The target was a bacterial thiol:disulfide interchange protein DsbD N-terminal domain-containing protein.

Target sequence: MIQGFRQPARMLASIGLTLLLLAAVPRAGAADELGMTLAFKDGRPVEVVIDARSEQKTWLGVSWYAPGITDAGSQGEHQIFELAPQRDRKTFEVPSRMVGGSLECALWGRKVLRKDCATDCDWCQKNGYHLEQRKAYLFGSLSEGGK

Starting minibinder: GRLDGVTEARAREIARRFAARRAELQRELRARGANVHVGYEEDDRPRSDDDDVPSVDVALGLDFPGSPPDMSSADAVALARERLDRFVAEQRRR

Predicted complex (target, then binder):
Amino acid sequence: MIQGFRQPARMLASIGLTLLLLAAVPRAGAADELGMTLAFKDGRPVEVVIDARSEQKTWLGVSWYAPGITDAGSQGEHQIFELAPQRDRKTFEVPSRMVGGSLECALWGRKVLRKDCATDCDWCQKNGYHLEQRKAYLFGSLSEGGK
Amino acid sequence: GRLDGVTEARAREIARRFAARRAELQRELRARGANVHVGYEEDDRPRSDDDDVPSVDVALGLDFPGSPPDMSSADAVALARERLDRFVAEQRRR
């Protein structure tokens, strides 16, 4: 008689069931997931959150390119992070000098040996170290001064 | 640093044009054989409905879910950068 869940519990249970079904289904088709979320403050990109989910240890490559650098791999700033299994997160502030530039990230199933290959590694792809997923943000500034 | 002088109406017009150009870019990249999604929303929360001015700084998201077949992701990023810079230049002239 006292379940503590009379009328509101039915509505909450319905919502909860929906969430459980969604959580149970999406896992099967994607062994690894890479999410990349950009936050704005006062109209400027200020933060990138990179979320990764994998059943095993993975390696996150991150590459920052300043404005005017489109395909010069050695001209970027590169980082490689080991990510824990299941879920991990990295957060980066977007420097003002990078507005008009780009950020790329890639999730690898094995350790990438060189930082300049962090997000684009032809040798890795040819040898079965292909990117599980790759994402990029390209920033554009419409503000005056744009610095 | 706030983008003073941009009206809400101008920001909304820029956003509409940007959305159309993202769609055009995705079609162009896919026609060239890129395996890419363009305009992956980086900010899917609604903007505040108070006096927070919509962003005039834009970001173009590219999501490469698999191996690049005919057009590499690097080539797709380079083309996307060119189109974004062109869009920015067009909006600044207005």

Every structure and binding outcome here came from prediction, with nothing measured.

The first design, Glu42→Ser + Val58→Ala + Ser73→Asp in the binder, was predicted to be strongly deleterious, leaving no reliable placement on the target. Glu42 had only brushed the target, but Val58 had paired backbones with target Gly140 and rested against it, while Ser73 had hydrogen-bonded to target Arg134. Shrinking the valine may have cost packing, though the swaps could not be judged separately. The starting binder remained the current lead.

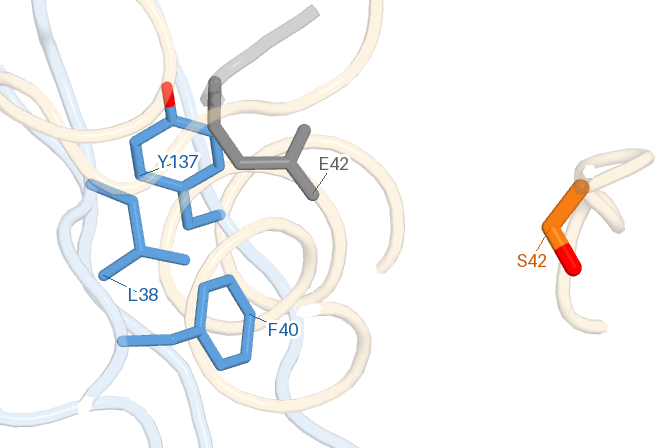
Binder Glu42→Ser near target Leu38, Phe40 and Tyr137, with the old side chain gray, the new one orange and target residues blue. In every panel, a dashed line is a polar contact in that particular model; a bond that most other predictions lack is treated as absent in the text.

Phe64→Asn, in the binder's second strand, was predicted to be highly deleterious. The phenylalanine had lain against target Arg134 while their backbones hydrogen-bonded, and with asparagine no convincing complex emerged. Asparagine can make the same backbone bonds, so the missing ingredient was probably the broad aromatic ring.

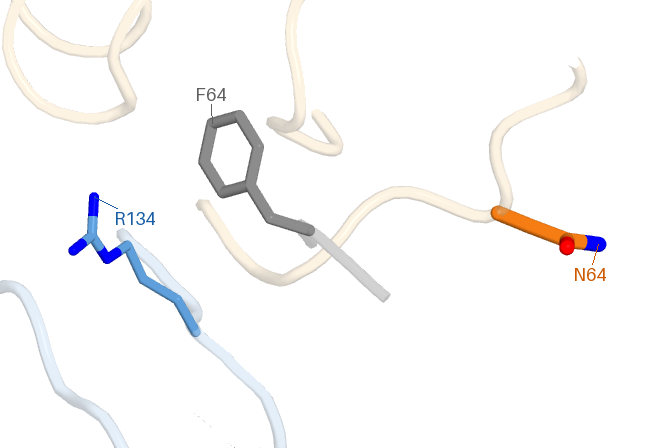
Binder Phe64→Asn beside target Arg134.

For Arg92→Ile, in the binder's second helix, the prediction was neutral. Arginine had hydrogen-bonded to the backbone of target Ser141, whereas isoleucine merely grazed target Ser143, Gly145 and Gly146. The binder shifted, its Val56 and Gln91 giving way to Phe18 against target Leu142, and its Asp43 engaging target Phe40 and Gly43. Those gains may have offset the losses, and the swap was not kept.

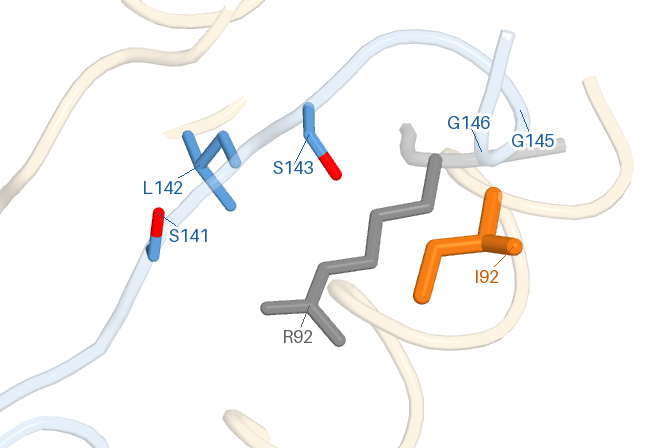
Binder Arg92→Ile with target Ser141, Leu142, Ser143, Gly145 and Gly146.

Back on the binder's second strand, Leu62→Asp was predicted to be severely deleterious. Leucine had touched target Ala136 and shared a backbone hydrogen bond with it, but the variant could not be placed with confidence. A charged carboxylate is costly to strip of water, and likely suited this nonpolar spot poorly.

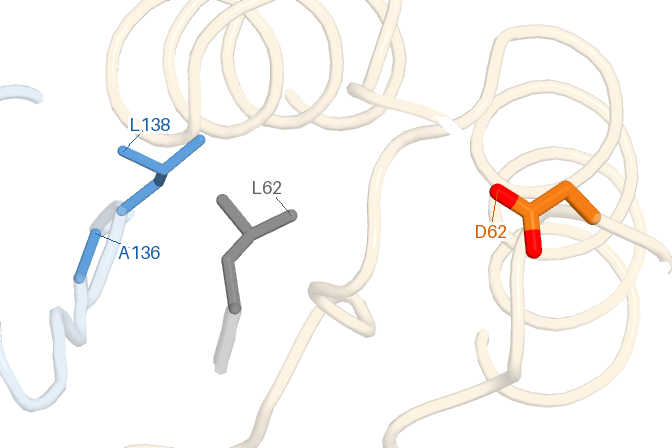
Binder Leu62→Asp near target Ala136 and Leu138.

Arg2→Gly + Glu42→Met + Leu62→Lys drew a strongly deleterious prediction, with no dependable bound arrangement. Binder Arg2 had made no lasting target contact and Glu42 only glancing ones. That made a charge at binder position 62, opposite target Ala136, a natural suspect again, although the other swaps could have contributed.

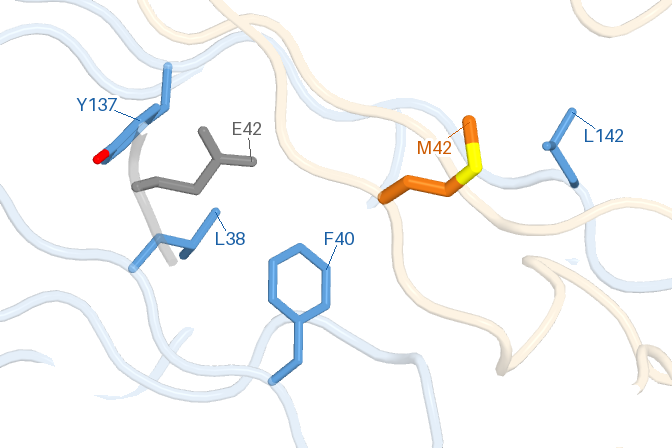
Binder Glu42→Met with target Leu38, Phe40, Tyr137 and Leu142.

The next design, Leu60→Val + Ser73→Asp + Arg81→Glu, was predicted to be highly deleterious and gave no trustworthy complex. Binder Leu60 had paired with and leaned on target Leu138, and Ser73 had bonded to target Arg134. Binder Arg81 had hydrogen-bonded to the backbone of target Gly100, Gly101 and Phe139. Glutamate cannot donate hydrogen bonds to backbone carbonyls as arginine does, a plausible cause that this combination did not isolate.

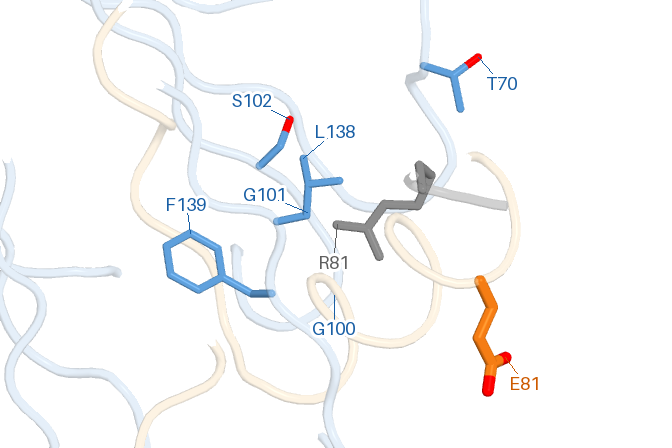
Binder Arg81→Glu among target Gly100, Gly101, Ser102, Leu138 and Phe139.

Glu8→Leu, in the binder's first helix, was predicted to be beneficial, and this design became the current lead. Neither side chain made a consistent target contact, so the effect was presumably indirect, perhaps through how the helix settled. The binder repositioned, its Arg10 forming a salt bridge with target Glu144 and its Ile14 meeting target Ser143 and Glu144. In exchange, binder Val56 and Gln91 lost their packing against target Leu142, as did binder Leu62 against target Ala136.

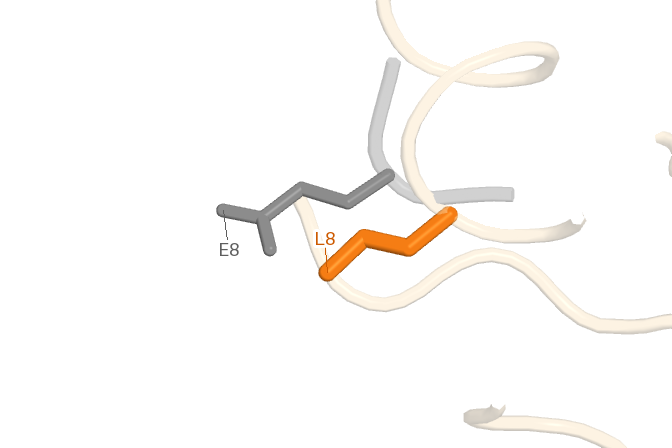
Binder Glu8→Leu, with no target residue near enough to draw.

Added to that lead, Gly61→Phe in the second strand was predicted to be strongly deleterious. Glycine had scarcely reached target Ala136 and Tyr137, while the new ring nestled against target Met36, Lys135 and Tyr137. However, the binder moved, its Ile14 leaving target Ser143 and Glu144 and its Arg17 losing a salt bridge to that glutamate. The local gain may have been outweighed by these losses, and the lead kept its glycine.

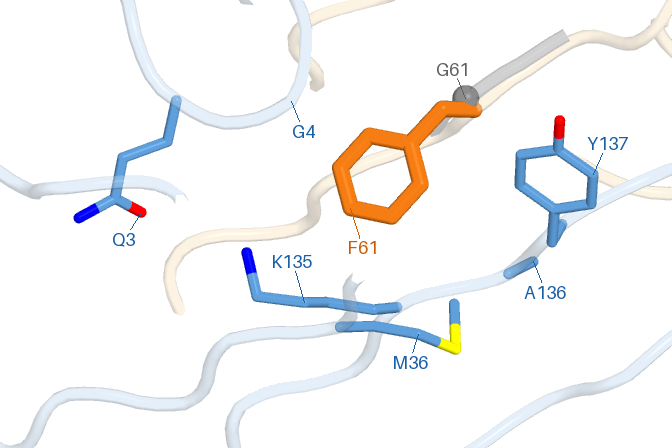
Binder Gly61→Phe with target Met36, Lys135, Ala136 and Tyr137.

Val56→Asp, in the loop before the binder's second strand, came out as severely deleterious in the prediction. Valine had shared a backbone hydrogen bond with target Leu142, and with aspartate the binder had no well-defined position. A negative charge next to that greasy leucine may have unsettled the start of the strand pairing.

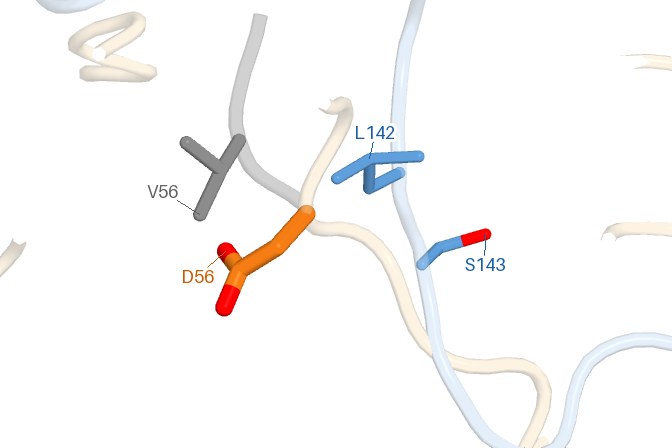
Binder Val56→Asp beside target Leu142 and Ser143.

On the binder's second helix, Val88→Tyr was predicted to be highly deleterious. Tyrosine retained valine's contact with target Leu142 and also reached target Gly140. Elsewhere, binder Arg10 settled against target Glu144, but binder Arg17 and Arg94 lost their salt bridges to it. The bulkier ring may have disturbed this end of the interface more than its extra contact was worth.

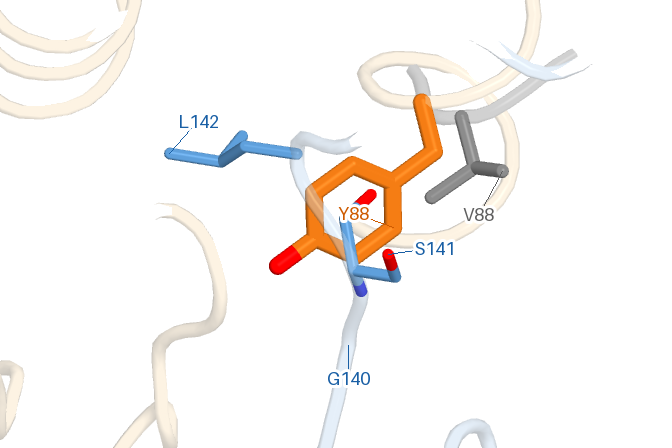
Binder Val88→Tyr near target Gly140, Ser141 and Leu142.

The prediction for Leu60→Arg was strongly deleterious. This binder leucine had sat midway along the paired strand, hydrogen-bonded through its backbone to target Leu138 and pressed against it. Arginine yielded no credible complex, probably because a long, charged side chain fitted badly where leucine had met leucine.

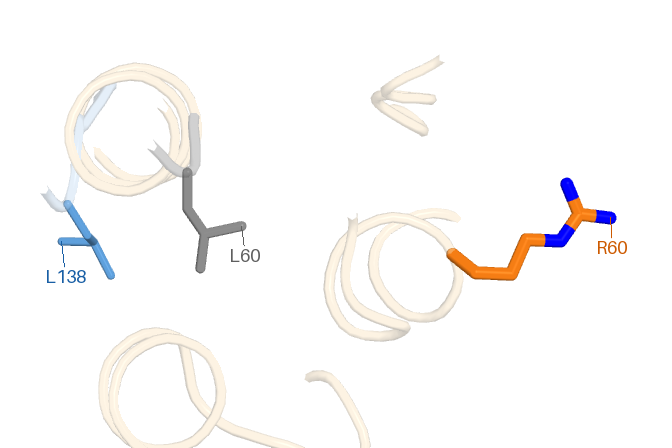
Binder Leu60→Arg opposite target Leu138.

Glu42→Val, in a binder loop, was predicted to be deleterious by a wide margin. In the current lead the glutamate only skimmed target Phe40, yet with valine the binder could not be reliably placed. The contacts did not explain this, though a branched, nonpolar residue might have altered the loop's shape.

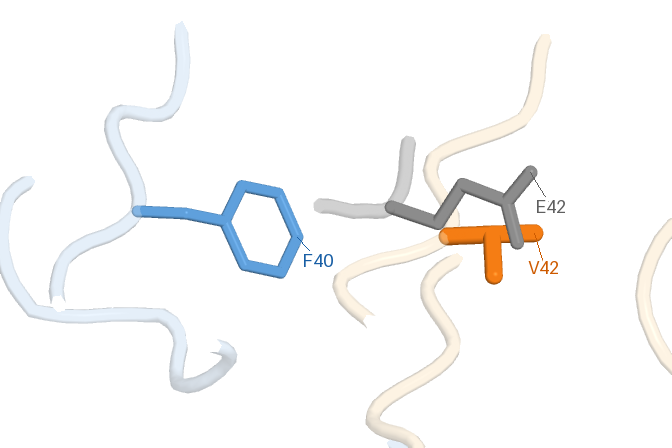
Binder Glu42→Val near target Phe40.

Glu42→Arg + Gly61→Phe + Gln91→Glu was predicted to be beneficial, and all three swaps joined Leu8 in the current lead. Binder Arg42 still only brushed target Phe40, Phe61 again lay against target Met36, Lys135 and Tyr137, and Glu91 rested on target Leu142, where glutamine had just grazed target residues 143 to 145. As the binder shifted, its Pro54 met target Asp42 and its Ser55 met target Gly43 and Arg44. Binder Arg10 lost its salt bridge to target Glu144, and Ile14 withdrew from target Ser143 and Glu144. Since Gly61→Phe alone had been predicted to be strongly deleterious, one or both companion swaps apparently changed the balance, but no single swap could be credited.

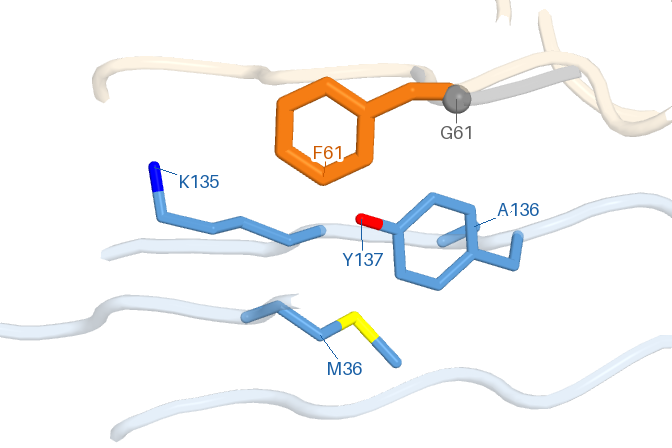
Binder Gly61→Phe facing target Met36, Lys135, Ala136 and Tyr137.

Made alone on this lead, Leu60→Val was predicted to be severely deleterious. The binder's leucine had kept its backbone hydrogen bond to target Leu138, while valine left the whole complex uncertain. Taken with the arginine result, this suggested that the position needed leucine's size and shape as well as its nonpolar character, possibly to support the binder's own core.

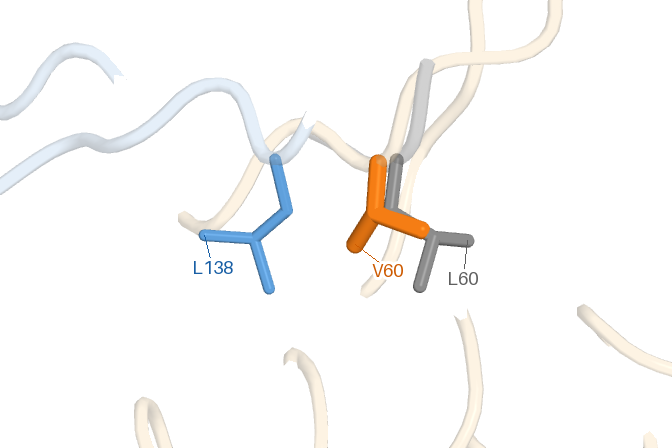
Binder Leu60→Val beside target Leu138.

One residue away, Ala59→Val was predicted to be neutral. Alanine had contacted target Phe139, and valine extended this to target Leu38, Phe40 and Tyr137. Binder Val56 regained its backbone bond with target Leu142, and Leu60 its packing with target Leu138. Meanwhile, binder Asp57 lost a hydrogen bond to the backbone of target Leu142, and binder Leu84 came away from target Gly140. The changes seemed to cancel, so alanine stayed.

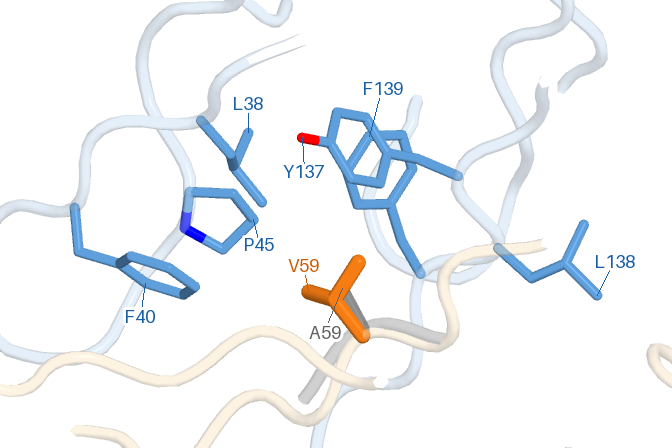
Binder Ala59→Val among target Leu38, Phe40, Tyr137 and Phe139.

The best design overall carried Glu8→Leu + Glu42→Arg + Gly61→Phe + Gln91→Glu, a set predicted to be strongly beneficial relative to the start.

Final minibinder: GRLDGVTLARAREIARRFAARRAELQRELRARGANVHVGYERDDRPRSDDDDVPSVDVALFLDFPGSPPDMSSADAVALARERLDRFVAEERRR

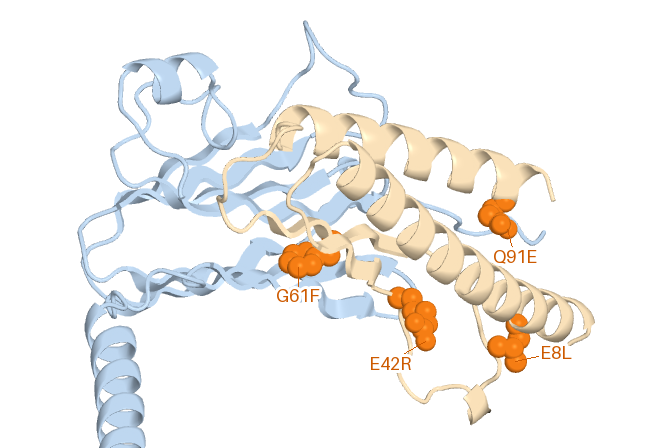
The whole final complex, with the target pale blue, the binder pale orange and side chains that differ from the start as orange spheres.

The predictions favored a binder whose strand ran alongside the target's, with binder Val58, Leu60, Leu62 and Phe64 pairing backbones with target Gly140, Leu138, Ala136 and Arg134. Single swaps supported leucine at binder position 60, nonpolar side chains at 56 and 62, and an aromatic ring at 64, while 59 accepted alanine or valine. On the second helix, a compact valine at 88 suited target Leu142, and binder Arg92 was replaceable. Binder Ser73 and Arg81 supplied hydrogen bonds that looked worth keeping, though they, like Val58, were changed only in combinations.

The predictions disfavored charges at binder positions 56, 60 and 62, smaller side chains at 60 and 64, tyrosine at 88 and valine at 42. They favored leucine at 8, away from the interface, and phenylalanine at 61 only in company with the swaps at 42 and 91. Extra local contact did not by itself improve predicted binding, so each swap was best judged by how the whole binder sat afterward.